The target was the tail completion protein gp17 from Herbaspirillum.

Target sequence: MTLEETIVAAIQTVPALAAQPIRPNAADDADRAPYVIYRQVGGRREQVLRGDCGLANPRVQIDVYAETALQAASLKKAIRTAILDTPALSATLIDEGSGEDPASKLQRQRQDFSFWFQDPN

Starting minibinder: SPAADAVEATIRRVKNPEVRRRLLARLDEVRAAGPRLTPVEVFDFMNFAVENQDGMTSAELRAVLMALIALNREVQEREKNQ

This is the structural model for those sequences.
Amino acid sequence: MTLEETIVAAIQTVPALAAQPIRPNAADDADRAPYVIYRQVGGRREQVLRGDCGLANPRVQIDVYAETALQAASLKKAIRTAILDTPALSATLIDEGSGEDPASKLQRQRQDFSFWFQDPN
Amino acid sequence: SPAADAVEATIRRVKNPEVRRRLLARLDEVRAAGPRLTPVEVFDFMNFAVENQDGMTSAELRAVLMALIALNREVQEREKNQ
């Protein structure tokens, strides 16, 4: 399984998110809350590691959007548990934040994770 | 801790003496944190190991990183149980 597939599978173990949208980079216009957006963000370049060690250290921002601040915060915690409990991800929570998205008025909860992922050739 | 001992053993197999010394010095700081050690501090140690990768073979680097991953797992489990 790829890194993205592993992340999505982990998030899908959260019951309220199992049938909900989990999208790279941006939501589709038809998506209704709650939904999850993930994106790989600035971090250590893979070529610094890749010559020979078979590990990657990607940084991934995972956002959950929900109708209420309480729901968004609850879902953020559930996602965190699912990610940290996935051994193949070897995840570390690096940073987090919250706020209302001005365009949608949805409540957004952001988590930035560092992963150490064994990268098959 | 068993995981920190494994990190030390792995670093001591690094052949380049300057890199070995830097990594051991960083491990001393990590041990000094004791029960206050956080997952982010272990993550920072992994970043430090990568910063020194030019002085290690790929096998040495992988071994150090895998030992640090195991240490980070131990630290995260400790936090959950407290």
């Amino acid at each position: 399984m790829t890194l993205e597939e592993t992340i999505v599978a982990a998030i899908q173990t959260v019951p309220a998110l199992a049938a909900q949208p989990i999208r790279p980079n941006a939501a589709d216009d038809a998506d209704r809350a709650p939904y999850v957006i993930y994106r790989q963000v600035g971090g250590r370049r893979e070529q610094v590691l890749r010559g020979d060690c078979g590990l990657a250290n990607p940084r991934v921002q995972i956002d959950v959007y929900a109708e209420t601040a309480l729901q968004a915060a609850s879902l953020k915690k559930a996602i965190r548990t699912a990610i940290l409990d996935t051994p193949a991800l070897s995840a570390t929570l690096i940073d987090e934040g919250s706020g209302e998205d001005p365009a949608s008025k949805l409540q957004r909860q952001r988590q930035d994770f560092s992963f150490w992922f064994q990268d098959p050739n | 801790s068993p995981a920190a001992d494994a990190v030390e053993a792995t670093i001591r197999r690094v052949k380049n003496p300057e890199v070995r010394r830097r990594l051991l010095a960083r491990l001393d700081e990590v041990r000094a944190a004791g029960p206050r050690l956080t997952p982010v501090e272990v993550f920072d140690f992994m970043n430090f190991a990568v910063e020194n990768q030019d002085g290690m073979t790929s096998a040495e680097l992988r071994a150090v990183l895998m030992a640090l991953i195991a240490l980070n797992r131990e630290v995260q489990e400790r936090e959950k149980n407290q």

All structures, and all verdicts on whether binding rose, fell or held steady, were computed rather than measured.

## Mutant 1

V50A with L61M ranked lower than the starting design, which remained the template. In binder helix 3, Val50 had rested against target Leu49, which alanine only grazed. In helix 4, methionine preserved the contact of Leu61 with target Cys53. Lost hydrophobic bulk at position 50 is a plausible cause, although neither substitution was tested alone.

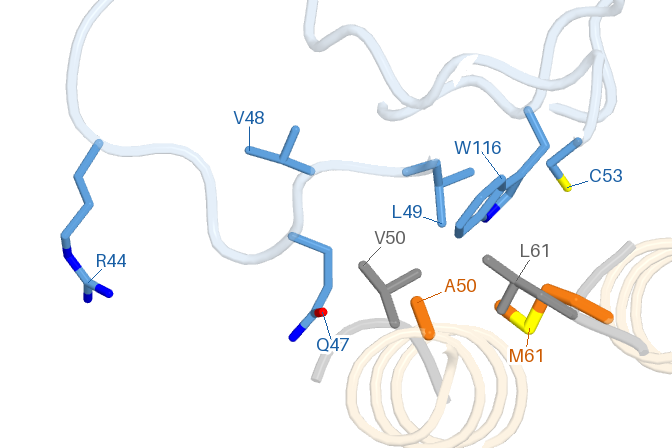
V50A and L61M near target Leu49, Cys53 and Trp116, with old side chains gray, new ones orange and target residues blue. Here and below, any dashes link polar atoms that lie close in one sampled model; the discussion ignores those that don't recur across predictions.

## Mutant 2

The calculation disfavored L61M combined with R62N. In the template, binder Arg62 lay against target Cys53 and hydrogen-bonded to its backbone and to Gln118. Asparagine may be too short to span these partners, but the mutant could not be placed reliably on the target, so its contacts were unknown.

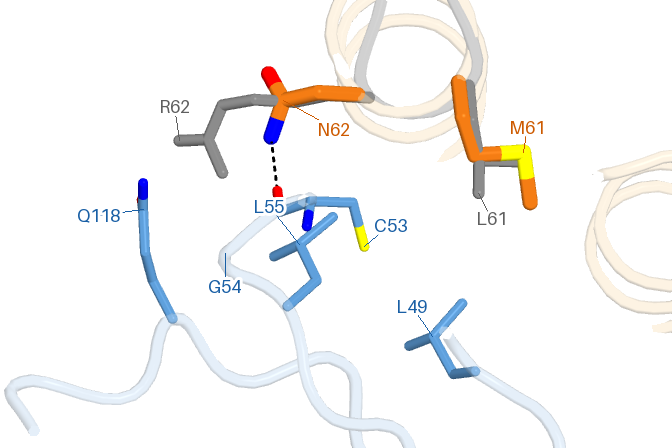
R62N and L61M beside target Cys53, Leu55 and Gln118.

## Mutant 3

V50K with R62S underperformed in silico. Binder Lys50 lay along target Leu49 and Trp116 and hydrogen-bonded to Asn57 and the Gln47 backbone. Binder Ser62 kept the bond to the target Cys53 backbone but lost arginine's packing and its link to Gln118. Those losses, or the cost of partly burying a charge, may have outweighed the new bonds.

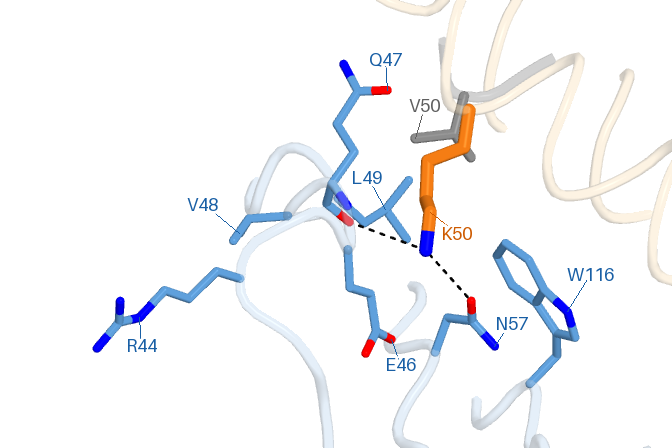
V50K among target Gln47, Leu49, Asn57 and Trp116.

## Mutant 4

F43H with Q53V ranked higher and became the template. Binder His43 covered the same target strand residues as phenylalanine (Thr92, Ile94 and Ser114) and added a hydrogen bond to Ser114. In the binder loop, Val53 gave up glutamine's bond to the target Val48 backbone and found no lasting partner. A polar group facing the serine hydroxyl seems the likelier source of the gain.

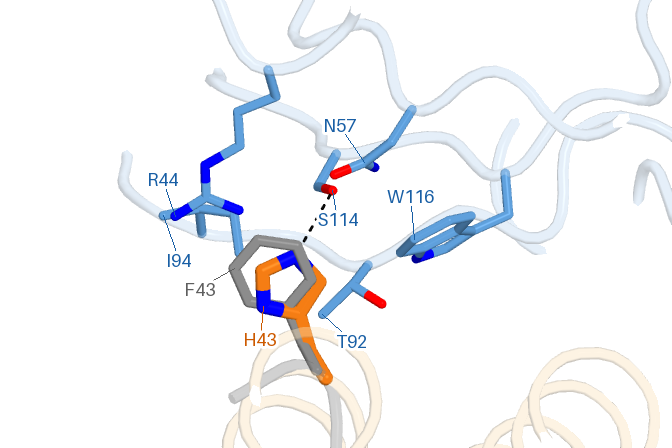
F43H against target Thr92, Ile94 and Ser114.

## Mutant 5

Predicted affinity was lower with P39L and S58A. Binder Leu39, like the proline, only skimmed the target near Thr92. Ala58 settled against target Cys53, which serine had merely brushed. These contacts did not explain the decline.

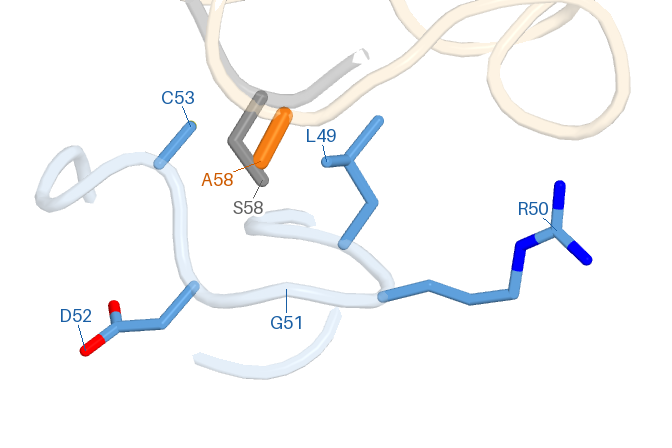
S58A beside target Gly51, Asp52 and Cys53.

## Mutant 6

V53Q with S58K ranked about level with the template, which was retained. The restored binder Gln53 approached target Val48 without recovering its hydrogen bond. Binder Lys58 made closer contact with target Asp52 than serine had, but the opposite charges formed no salt bridge.

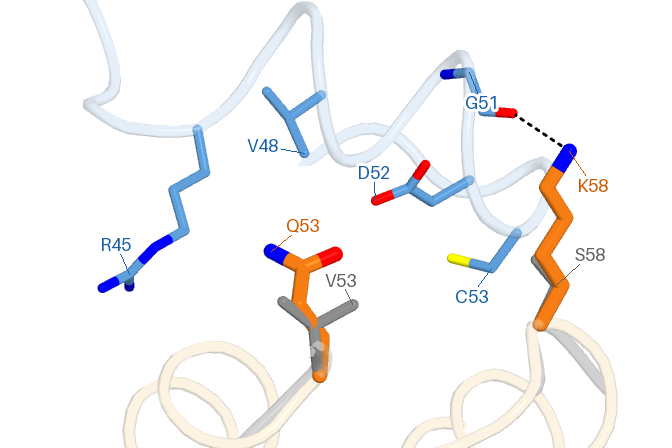
S58K and V53Q near target Val48 and Asp52.

## Mutant 7

By the model, M66N with N72T was less likely to bind. Both substitutions shortened side chains on binder helix 4. Asn66 lost most of methionine's nonpolar contact with target Leu55, and Thr72 lost asparagine's hydrogen bond to target Thr92. The bond from binder Arg62 to target Gln118 also disappeared. Any of these losses could have contributed.

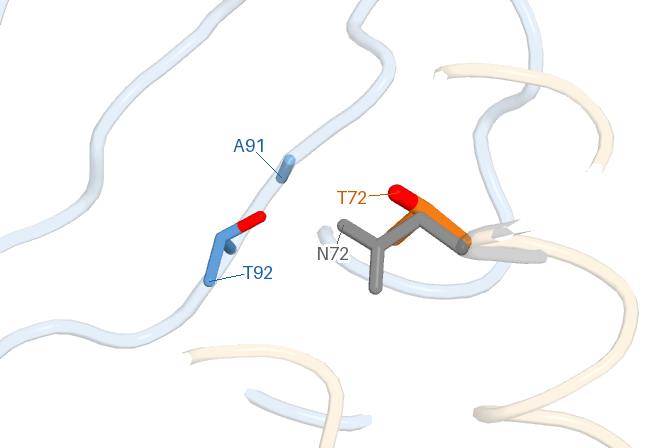
N72T opposite target Ala91 and Thr92.

## Mutant 8

S58Y with N72M was disfavored by the calculation. Binder Tyr58 leaned on target Asp52, but Met72, lacking an amide, made only glancing contact where asparagine had hydrogen-bonded to target Thr92. New bonds to the target backbone elsewhere apparently did not compensate.

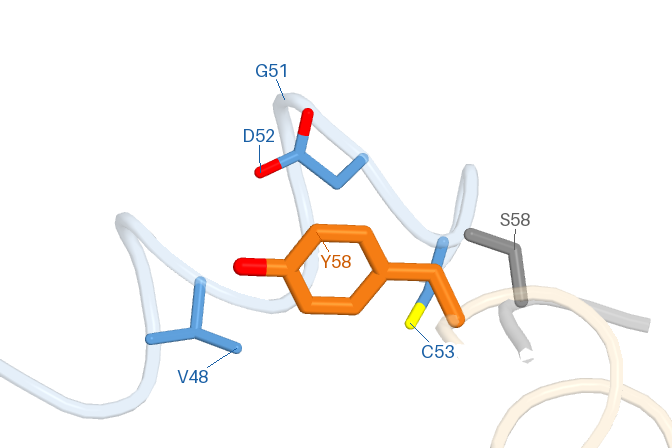
S58Y near target Asp52 and Cys53.

## Mutant 9

N47H with V53Q outperformed the template in silico and replaced it. Binder Asn47 had scarcely reached target Asn57 and Trp116, whereas histidine hydrogen-bonded to the former and set its ring against the latter. Binder Gln53 bonded to the backbone of target Val48 and Arg50. Nearby, the binder's Thr57 backbone gained a bond to target Arg50, and its Ser58 to target Asp52. Since V53Q had brought no gain alongside S58K, the benefit probably came from His47 or from a network that needed these neighbors together.

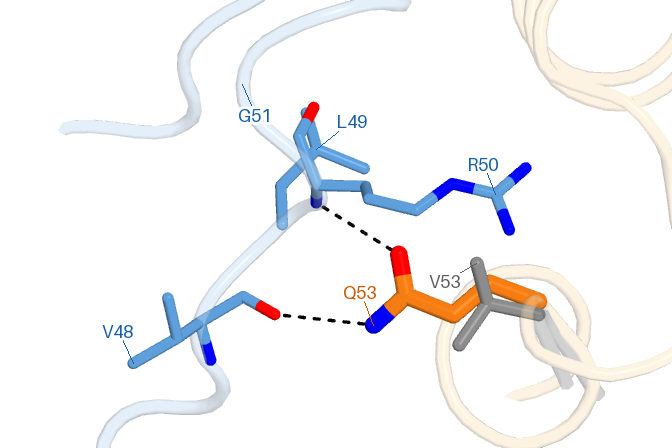
V53Q along target Val48, Leu49 and Arg50.

## Mutant 10

E51A with D54T left predicted affinity essentially unchanged and was not adopted. Binder Glu51 and Asp54 had made only marginal contact with target Gln47 and Arg50, respectively. Ala51 remained marginal and Thr54 had no stable partner, suggesting that neither carboxylate contributed much.

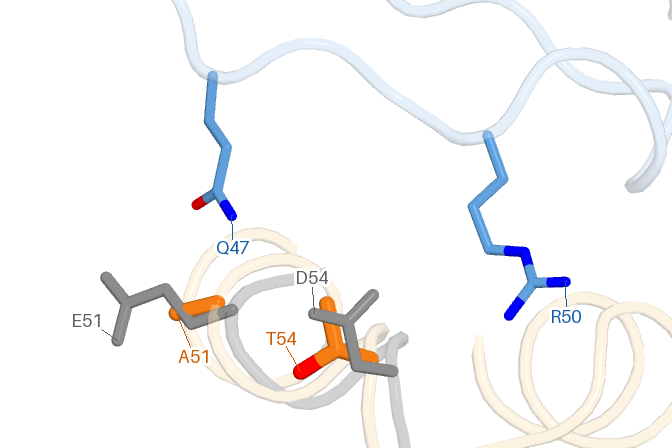
E51A and D54T near target Gln47 and Arg50.

## Mutant 11

The calculation favored H43D with F48L, and this mutant became the template. Binder Asp43 lost histidine's contact with target Ile94, stayed against Thr92 and hydrogen-bonded to Trp116 as well as Ser114. A carboxylate can accept bonds from both a hydroxyl and an indole NH, which may explain the gain. Binder residue 48 made no persistent target contact before or after, though an indirect effect could not be excluded.

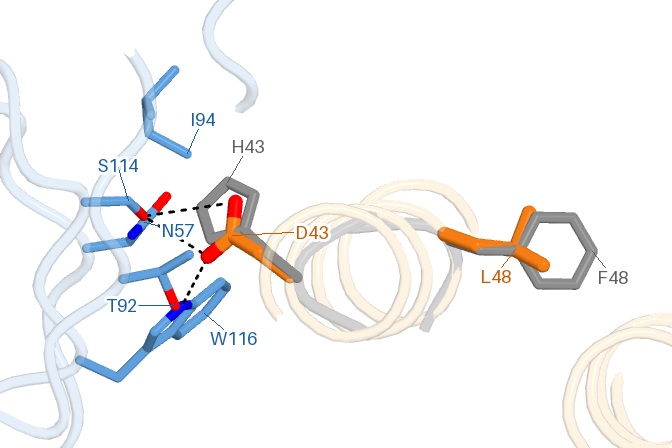
H43D and F48L, with target Thr92, Ser114 and Trp116.

## Mutant 12

V50L with N72Q ranked far lower. Binder Leu50 still met target Leu49 and Trp116 but lost valine's contact with Gln47, while binder Gln72 kept the hydrogen bond to target Thr92. Such modest changes did not account for so large a drop. The longer side chains may have fitted poorly at closely spaced sites.

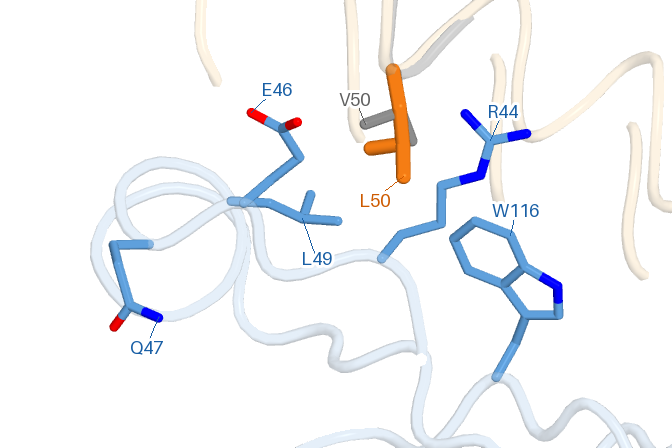
V50L among target Gln47, Leu49 and Trp116.

## Mutant 13

E51S with S58G was neither favored nor disfavored, and the template stood. Binder Ser51 gained a hydrogen bond to target Gln47, while Gly58 forfeited serine's bonds to target Arg50 and Asp52. The gain and the losses may have canceled.

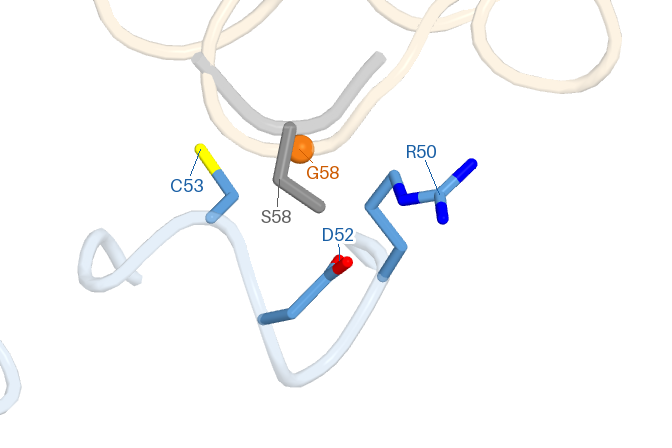
S58G beside target Arg50, Asp52 and Cys53.

## Mutant 14

With R22K and M56L the ranking hardly moved, and neither was kept. Binder residue 22, in helix 2, had no lasting target contact in either form. Binder residue 56 bonded to target Arg50 through its own backbone, which leucine supplied just as methionine had.

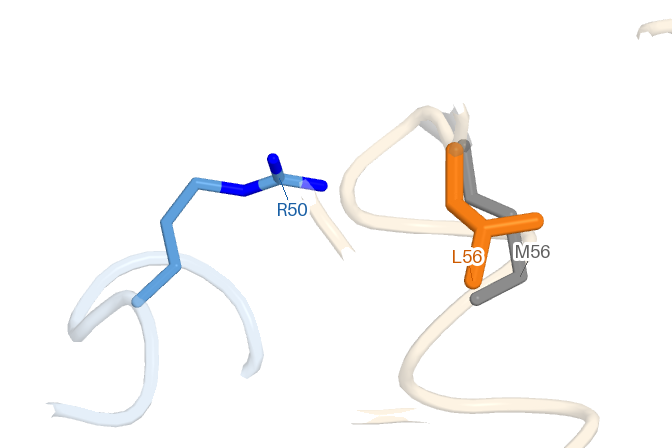
M56L next to target Arg50.

## Mutant 15

D43S with N72Y was far less likely to bind, by the model. Binder Ser43 kept the bond to target Trp116 but lost Ser114 and Thr92. Binder Tyr72 still bonded to target Thr92 and added bonds to the Ser90 and Ala91 backbone, yet binder Arg62 lost its link to target Gln118. The reduced reach at position 43, the bulk of tyrosine, or both may have outweighed the added bonds.

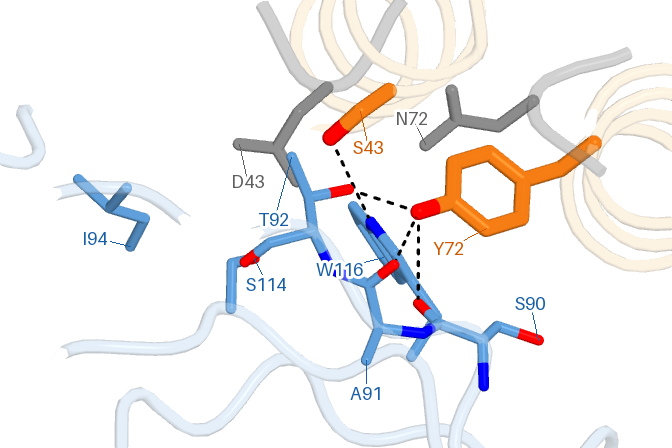
D43S and N72Y with target Ser90, Thr92, Ser114 and Trp116.

## Mutant 16

S58K with Q76E lowered predicted affinity. Binder Lys58 still touched target Asp52 but lacked serine's hydrogen bonds to it and to Arg50. Binder Glu76 lost the bond to the target Ala91 backbone, presumably because a carboxylate cannot donate to a carbonyl. Mutants 6 and 13 had tolerated changes at position 58, which cast suspicion on Q76E without isolating it.

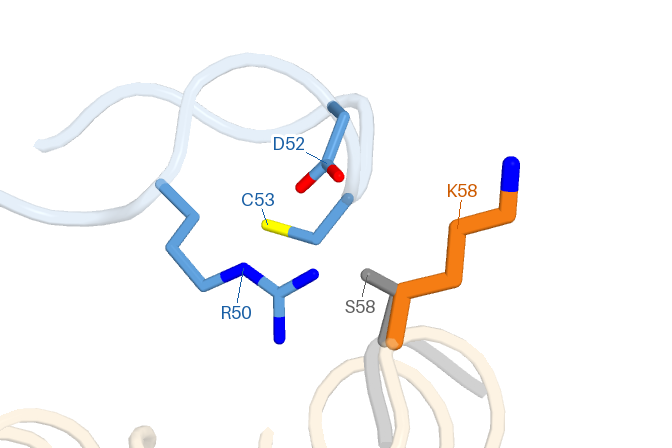
S58K near target Arg50, Asp52 and Cys53.

## Mutant 17

A6Q with K80R performed much like the template in silico and was not carried forward. Binder residue 6, in helix 1, remained without a stable target partner. Binder Arg80 preserved lysine's salt bridge to target Asp85, suggesting that either cation served.

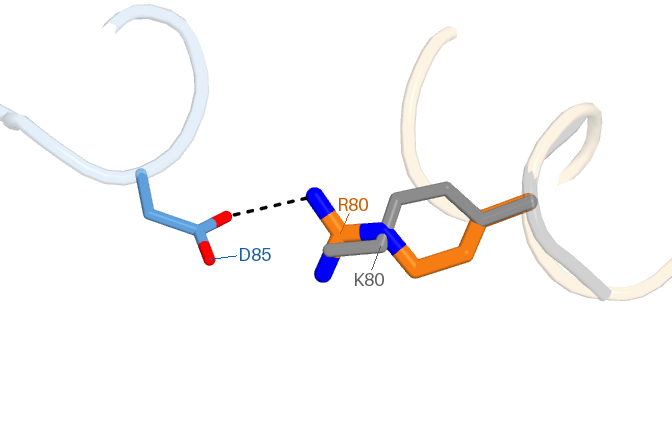
K80R facing target Asp85.

## The resulting design

Mutant 11 was the best design overall. It ranked far higher than the start, and its interface was predicted with confidence. Its net substitutions were F43D, N47H and F48L, with position 53 restored to glutamine.

Final sequence: SPAADAVEATIRRVKNPEVRRRLLARLDEVRAAGPRLTPVEVDDFMHLAVENQDGMTSAELRAVLMALIALNREVQEREKNQ

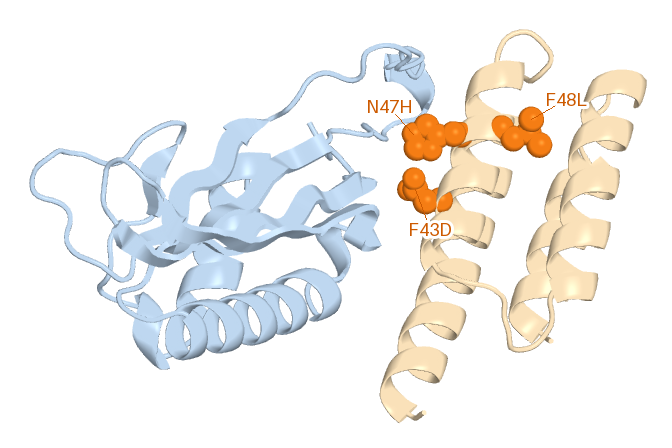
The final complex, with the target pale blue, the binder pale orange and the side chains changed by F43D, N47H and F48L as orange spheres.

The predictions favor a binder that covers target Leu49, Cys53, Leu55 and Trp116 with nonpolar side chains, here Met46 and Val50 from helix 3 and Leu61, Leu65, Met66 and Ile69 from helix 4. Beside this patch they favor groups that both pack and hydrogen-bond: an acceptor such as binder Asp43 for target Ser114 and Trp116, and a polar ring such as binder His47 for target Asn57 and Trp116.

Around this core, the favored design holds the target segment from Val48 to Cys53 with binder Gln53, Ser58, Arg62 and the loop backbone, although Ser58 appears replaceable. Further along helix 4, it presents the amides of Asn72 and Gln76 to target Thr92 and the Ala91 backbone, and a cation at position 80 to target Asp85.

The changes to avoid in the binder are replacing Val50 or Asn72, shortening Arg62, putting serine at position 43 and making position 76 acidic. Each appeared only in lower-ranked mutants, though always with a second substitution, so its individual cost remains an inference.